# Minibinder substitutions against a methylated-DNA--[protein]-cysteine S-methyltransferase

The target is a methylated-DNA--[protein]-cysteine S-methyltransferase from Actinomycetota.

Target sequence: MTTGIALFDTALGTCAIAWRAAGIVGVQLPEGSPESTRQRVEHCFPDAVEHQPPTPVQQAIDGIREHLGGALDDLRWIDLDFEGVPEFDCRVYDITRAIDPGTTLTYGDIAAELGKPGAAQAVGQALGRNPLPVVIPCHRVLAAGGQVGGFSAGGGTLTKRELLALEHTPGFDDPVLF

Starting binder sequence: SVTLMDMLRYVRATNPEEKKRIGQMIGDKMKDYVKADPEKFKKMVLDQLDKRKDQVTENNHKRMKEAFLELWLKILNQ

Co-folded model of the target and the binder:
């Protein structure tokens, strides 16, 4: 019922997290400044109150921080609260959540798993609405032929390519400059 | 080594202490290259950034080149 929010720093910038009693309801990736990140999470959760995260939420924060710092974790242990999320979106997110770091599926692969071949566009729309980027790893879902598609990691300044490179995904190497 | 993602993280860093830490790391890695042949090093890195411009946004590509040149000039003048 009551939604909490907090900001936390990661190696990639300031993120935000939102939660309810049953679990995590939102993650906001960095928005250029801590102030912008705060404004975005407050827009998404206008009735939320900022306070110290309870222990399960702090553990989720720590897991996200470690993952974004290179100590990779599938994050499937984090409790999520999908109340108010359409059933189709939840099913897309469940399949997407099973994609391990360093691996990928296509939008069509997810559509086929749903038993709805031809629904790749609807899958993409559901992933565009993803309230929990990184925890629901929409960045690991690619267009046909291994193309990244038009995705900016859940509305922050991070790119899909950056997250894939961090996760050592084949084809998304981090080039040495010198 | 300094990678494309290192430069990207540097230009996007919003925490002043974190930006300083990353910039120091990049600068420390530049020192021997700049002392040995600063113009050759500059050309090599700018060429590498240009080769990778498809992997970042146009705005971030410009920002990385500007940030590199600023750090390069700072090291050269020490």
């Amino acid at each position: 019922m009551t939604t909490g929010i907090a900001l936390f720093d990661t190696a990639l910038g300031t993120c935000a997290i939102a939660w309810r009693a049953a679990g995590i309801v939102g993650v906001q990736l960095p928005e250029g400044s801590p102030e912008s990140t705060r404004q975005r999470v407050e827009h998404c959760f206008p009735d939320a109150v900022e306070h110290q995260p309870p222990t399960p939420v702090q553990q989720a924060i720590d897991g996200i921080r470690e993952h974004l710092g290179g100590a990779l974790d599938d994050l499937r242990w984090i409790d999520l609260d999908f109340e108010g999320v359409p059933e189709f979106d939840c099913r897309v997110y469940d399949i997407t959540r099973a994609i391990d770091p360093g691996t990928t599926l296509t939008y069509g692969d997810i559509a086929a798993e749903l038993g709805k071949p031809g629904a790749a566009q609807a899958v993409g729309q559901a992933l565009g609405r993803n309230p929990l980027p990184v925890v629901i790893p929409c960045h690991r879902v690619l267009a046909a032929g291994g193309q990244v598609g038009g995705f900016s990691a859940g509305g922050g300044t991070l790119t899909k390519r950056e997250l894939l490179a961090l996760e050592h995904t084949p084809g998304f190497d981090d080039p040495v400059l010198f | 080594s300094v990678t494309l993602m290192d430069m990207l993280r540097y230009v996007r860093a919003t925490n002043p202490e974190e930006k300083k830490r990353i910039g120091q790391m990049i600068g420390d890695k530049m020192k021997d290259y700049v002392k040995a042949d600063p113009e050759k090093f500059k050309k090599m890195v700018l060429d590498q950034l240009d080769k990778r411009k498809d992997q970042v946004t146009e705005n971030n590509h410009k920002r990385m080149k500007e940030a590199f040149l600023e750090l390069w000039l700072k090291i050269l003048n020490q």

All structures and binding effects described here are computational predictions, not experimental measurements.

## Helix 3 and the target's Pro175

The first candidate changes binder lysine 29 to arginine and arginine 52 to lysine, and is predicted to bind about as well as the starting design, which remains the current lead. Both swaps preserve positive charge. Residue 29, in helix 2, still only grazes target Phe178, and Lys52, in helix 3, rests on target Pro175 as the arginine does. Elsewhere, binder Val56 gains target Leu158, while Arg9 loses target Leu12 and Arg12 loses target Thr157.

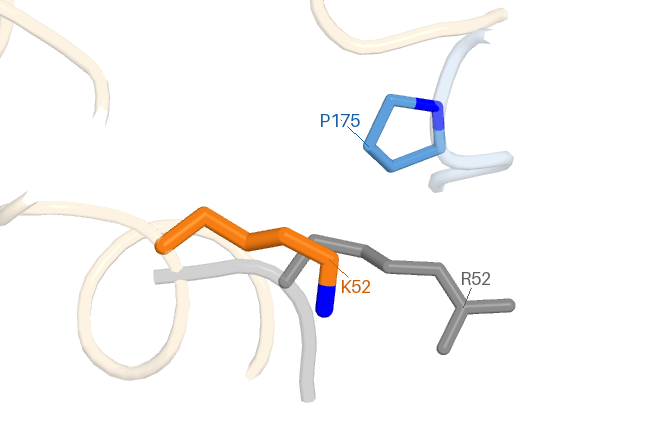
Arginine 52 to lysine beside target Pro175, with the old side chain in gray, the new one in orange and the target in blue. These views use one predicted model apiece and draw its polar contacts as dashes; only those that persist from model to model count as bonds in the text.

Substituting isoleucine 26 to valine and arginine 52 to methionine leaves predicted binding about level, and neither is kept. Residue 26, in helix 2, skims target Phe178 at either size. Met52 holds target Pro175 and also reaches Leu177, suggesting that this site needs no charge, but binder Arg9 and Arg12 lose the same contacts as before.

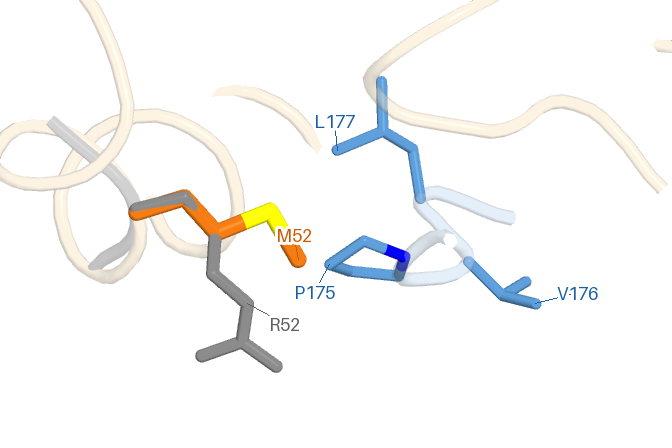
Arginine 52 to methionine near target Pro175, Val176 and Leu177, with the old binder laid onto the new pose.

With threonine 14 to isoleucine and arginine 52 to tryptophan, the prediction is essentially a tie, so the current lead stands. Binder loop residue 14 trades target Pro34 for Ser33, and Trp52 lies against target Pro175. Binder Gln48 gains a hydrogen bond to the backbone of target Val176, while Arg9 and Arg12 lose packing on target Leu12 and Leu158, respectively.

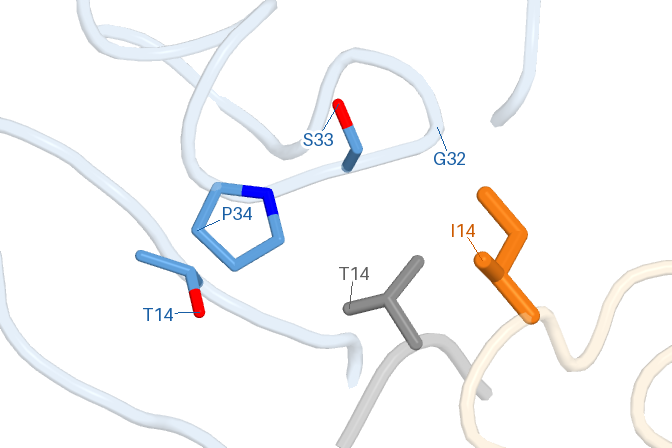
Binder threonine 14 to isoleucine, with target Thr14, Gly32, Ser33 and Pro34.

Glutamate 18 to threonine, paired with arginine 52 to tyrosine, is expected to make little difference and is not retained. Residue 18, in helix 2, gives up a marginal contact with target Ala11. Tyr52 takes over the packing on target Pro175, as aromatic rings often do against proline. Binder Gln48 again bonds to the target's Val176 backbone and now also touches Leu177.

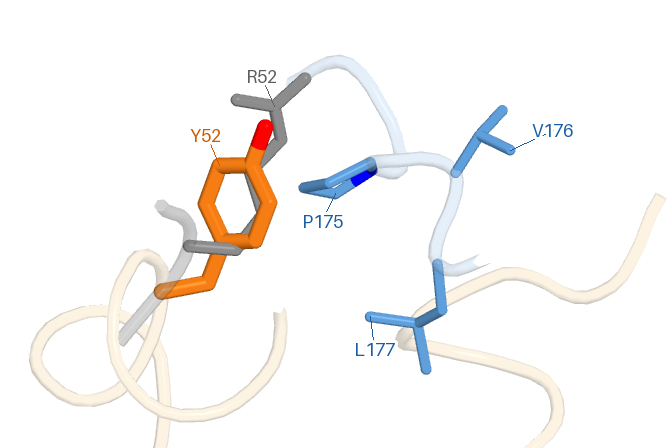
Arginine 52 to tyrosine, with target Pro175, Val176 and Leu177.

The candidate with arginine 52 to histidine and glutamine 55 to asparagine is expected to be a stronger binder and becomes the current lead. His52 keeps target Pro175. Further along helix 3, Gln55 only brushes target Arg161 and Pro175, whereas the shorter Asn55 packs against Arg161 and hydrogen-bonds through its backbone to target Thr159.

Binder Asn60 gains a bond to the target's Thr157 backbone, and the Gln48 contacts reappear, although Arg9 and Arg12 lose packing on target Leu12 and Thr157. Because the Gln48 contacts also occur without a predicted gain, the new bonds to the target's Thr157–Thr159 loop are the likelier explanation. Neither substitution can be credited alone.

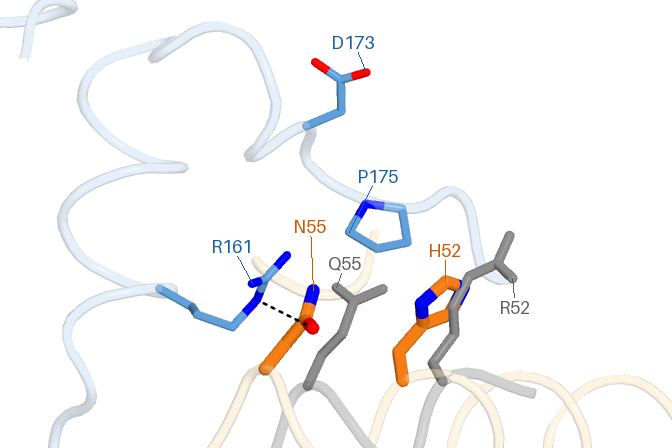
Glutamine 55 to asparagine and arginine 52 to histidine, with target Arg161, Asp173 and Pro175.

## Around the target's Phe178 and Glu162

Changing phenylalanine 41 to threonine and methionine 64 to alanine gives a far better predicted binder, which takes over as the current lead. Phe41, in helix 3, packs against target Phe178, but Thr41 has no stable target contact, and neither residue at position 64, in helix 4, has one. Binder Met5 gains target Ala165 and Leu166, while Leu8 leaves target Glu162. The contacts at the substituted sites do not explain the gain. Removing bulk may let the helices settle so that Met5 reaches this nonpolar patch.

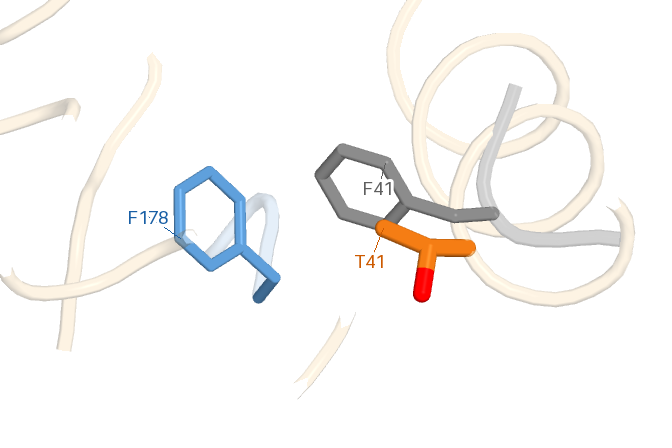
Phenylalanine 41 to threonine near target Phe178.

Arginine 12 to tyrosine together with leucine 49 to phenylalanine comes out far behind in the prediction and is dropped. In the current lead, Arg12 of helix 1 packs on target Leu12, hydrogen-bonds to the target's Thr157 backbone and forms a salt bridge with target Glu162. Tyr12 touches target Leu12 and Gly13 but makes neither polar interaction. Phe49, in helix 3, keeps the leucine's contact with target Leu177, and binder Met5 shifts from target Ala165 and Leu166 to Glu162. The lost charge pairing is a plausible cause, though the substitutions are not separated.

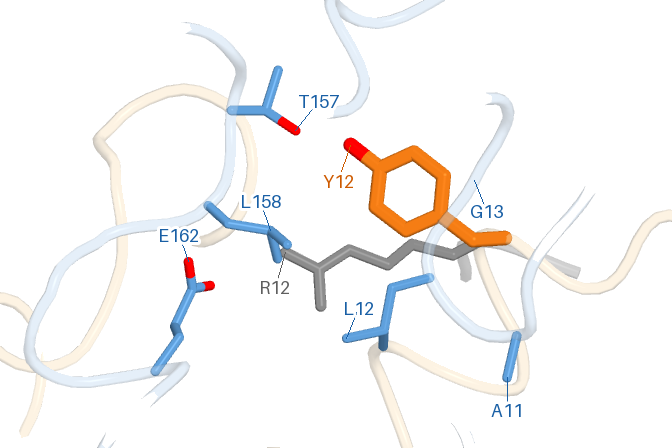
Binder arginine 12 to tyrosine, with target Ala11, Leu12, Gly13, Thr157, Leu158 and Glu162.

Arginine 12 to isoleucine with leucine 49 to lysine is expected to hurt greatly, and the current lead is unchanged. This candidate cannot be placed reliably on the target, so its contacts are unknown. Isoleucine cannot pair with target Glu162, and lysine brings a charge to a position that packs on nonpolar target Leu177. Either could contribute.

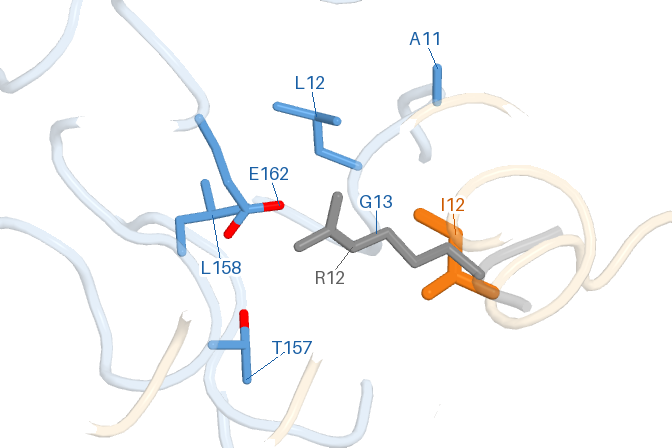
Binder arginine 12 to isoleucine, laid onto the earlier design's pose, with target Ala11, Leu12, Gly13, Thr157, Leu158 and Glu162.

A candidate carrying valine 2 to alanine and tyrosine 33 to tryptophan is a poorer predicted binder and is set aside. In the binder's N-terminal loop, Ala2 preserves the backbone hydrogen bonds to target Leu177 and Phe178 and still packs on Phe178, though with a smaller side chain. Tyr33, in helix 2, sits against that same ring, whereas Trp33 hardly reaches it. A looser enclosure of target Phe178 could account for the decline.

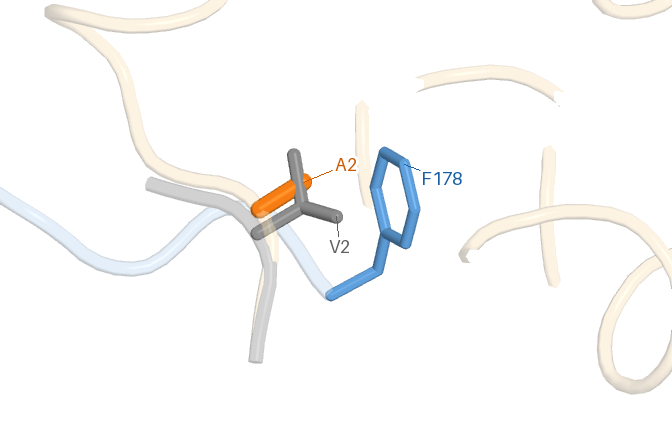
Valine 2 to alanine beside target Phe178.

## The binder's N-terminus and neighboring helices

Serine 1 to tryptophan plus methionine 7 to tryptophan is expected to yield a much weaker binder, and neither is adopted. Trp1 packs on target Val176 and Phe178, which the serine only skirts, and Trp7, in helix 1, keeps the methionine's contact with target Leu177. Binder Ile26 gains target Phe178, while Thr3 loses its packing on Val176. The contacts do not readily explain so large a drop, although the bulky rings may crowd the target's C-terminal tail.

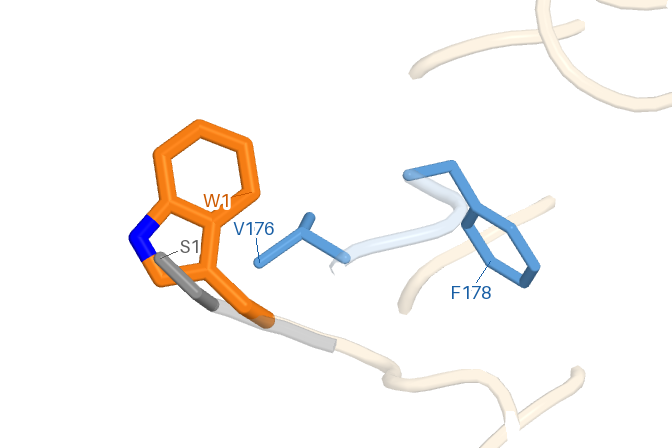
Serine 1 to tryptophan, with target Val176 and Phe178.

Predicted binding is about unchanged by serine 1 to valine and asparagine 55 to tryptophan, so the current lead stays. Val1 packs on target Val176. Trp55 retains the asparagine's contacts with target Thr159 and Arg161 and spreads over Ala165, Phe172, Asp173 and Pro175. However, binder Met5 loses target Ala165 and Leu166, and Thr3 loses Val176. The new side chains may displace existing packing about as much as they add to it.

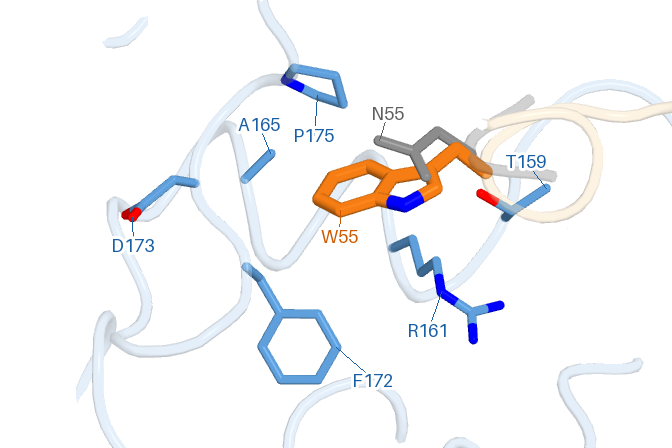
Asparagine 55 to tryptophan, with target Thr159, Arg161, Ala165, Phe172, Asp173 and Pro175.

The combination of leucine 4 to methionine and isoleucine 26 to methionine falls far behind in the prediction and is discarded. Met4, in helix 1, keeps the leucine's backbone bond and packing with target Pro175 and adds a backbone bond to target Asp174. Residue 26 stays at the fringe of target Phe178, but binder Tyr33 loses that ring. These modest shifts leave the size of the loss unexplained. Flexible methionines may support the binder's own packing less well than the branched residues.

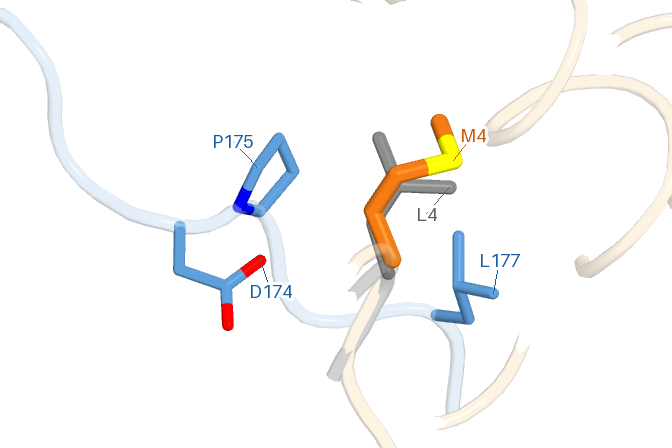
Leucine 4 to methionine, with target Asp174, Pro175 and Leu177.

Valine 2 to isoleucine and arginine 12 to methionine together make a far poorer predicted binder and are not carried forward. Ile2 reproduces the valine's contacts with target Leu177 and Phe178. Met12 still packs on target Leu12 but lacks the Thr157 hydrogen bond and the Glu162 salt bridge, and binder Met5 again leaves target Ala165 and Leu166. Methionine approximates arginine's reach without its charged tip, which suggests that the tip matters.

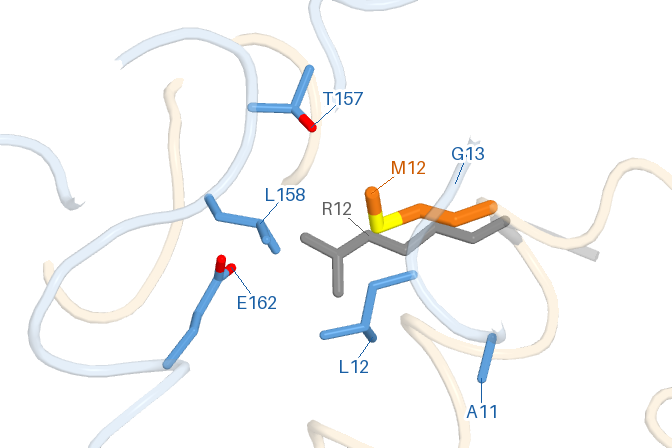
Binder arginine 12 to methionine, with target Ala11, Leu12, Gly13, Thr157, Leu158 and Glu162.

Introducing leucine 4 to serine and arginine 9 to leucine is expected to hurt severely, and the current lead is retained. No dependable binding arrangement emerges. In the current lead, Leu4 lies on target Pro175, while Arg9, also in helix 1, only grazes target Leu68, Gly69, Gly70 and Leu166. Serine removes most of the nonpolar bulk at position 4, a plausible cause, but a role for Arg9 cannot be excluded.

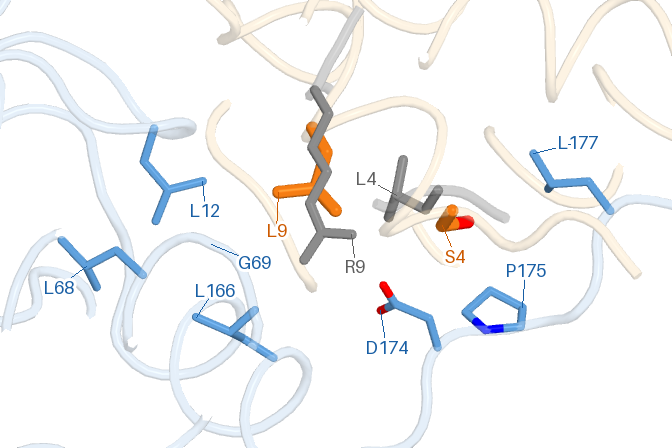
Leucine 4 to serine and arginine 9 to leucine, with target Leu12, Leu68, Gly69, Leu166, Asp174, Pro175 and Leu177.

With valine 45 to methionine and asparagine 55 to glutamine, both in helix 3, the candidate is expected to be a much weaker binder and is rejected. Met45 adds target Leu177 to the valine's contact with Phe178, but neighboring Met44 loses that ring. Gln55, the starting residue, packs on target Arg161 and Pro175 without the backbone bond to Thr159, and binder Val56 loses target Glu162. Crowding at Phe178, the missing bond or both may be responsible.

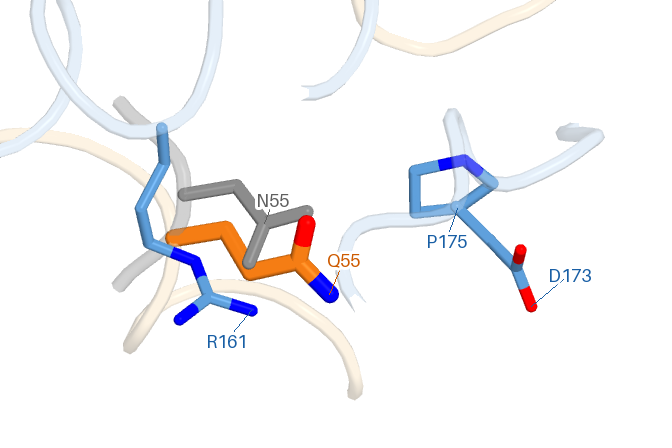
Asparagine 55 to glutamine, with target Arg161, Asp173 and Pro175.

## What the predictions favor at this interface

The best design combines arginine 52 to histidine, glutamine 55 to asparagine, phenylalanine 41 to threonine and methionine 64 to alanine. It comes out far ahead of the start in the prediction, with a confidently modelled interface.

Final binder sequence: SVTLMDMLRYVRATNPEEKKRIGQMIGDKMKDYVKADPEKTKKMVLDQLDKHKDNVTENNHKRAKEAFLELWLKILNQ

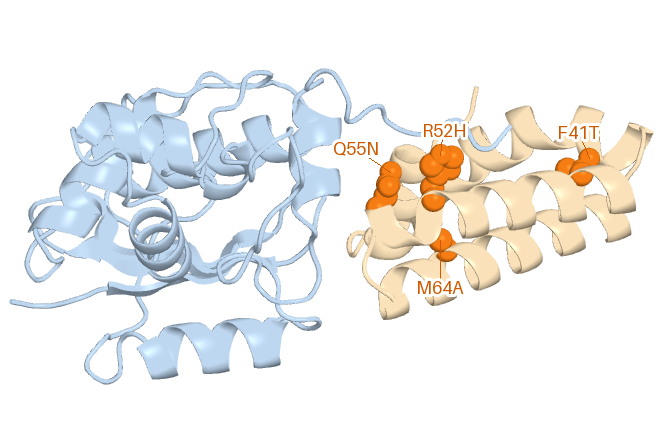
The final complex, with the target pale blue, the binder pale orange and side chains that differ from the start as orange spheres.

Because substitutions come in pairs, preferences at single positions are inferences. The predictions favor holding the target's tail, Asp174 to Phe178, through hydrogen bonds from binder residues 2 to 5 and Gln48, surrounded by moderately sized nonpolar side chains. Binder Leu4 covers target Pro175, Met7 and Leu49 meet Leu177, and Val2, Met30, Tyr33, Met44 and Val45 enclose Phe178.

Beyond the tail, they favor a long, positive Arg12 linking target Glu162 and Thr157, Met5 on target Ala165 and Leu166, and Asn55 and Asn60 bonding to the target's Thr157–Thr159 loop. Small residues at binder positions 41 and 64 are favored as a pair, while position 52 accepts varied side chains against Pro175.

The predictions argue against removing the charge at position 12, replacing Leu4, or adding bulk around the target's Leu177 and Phe178. Extra contact area alone does not bring a better predicted binder.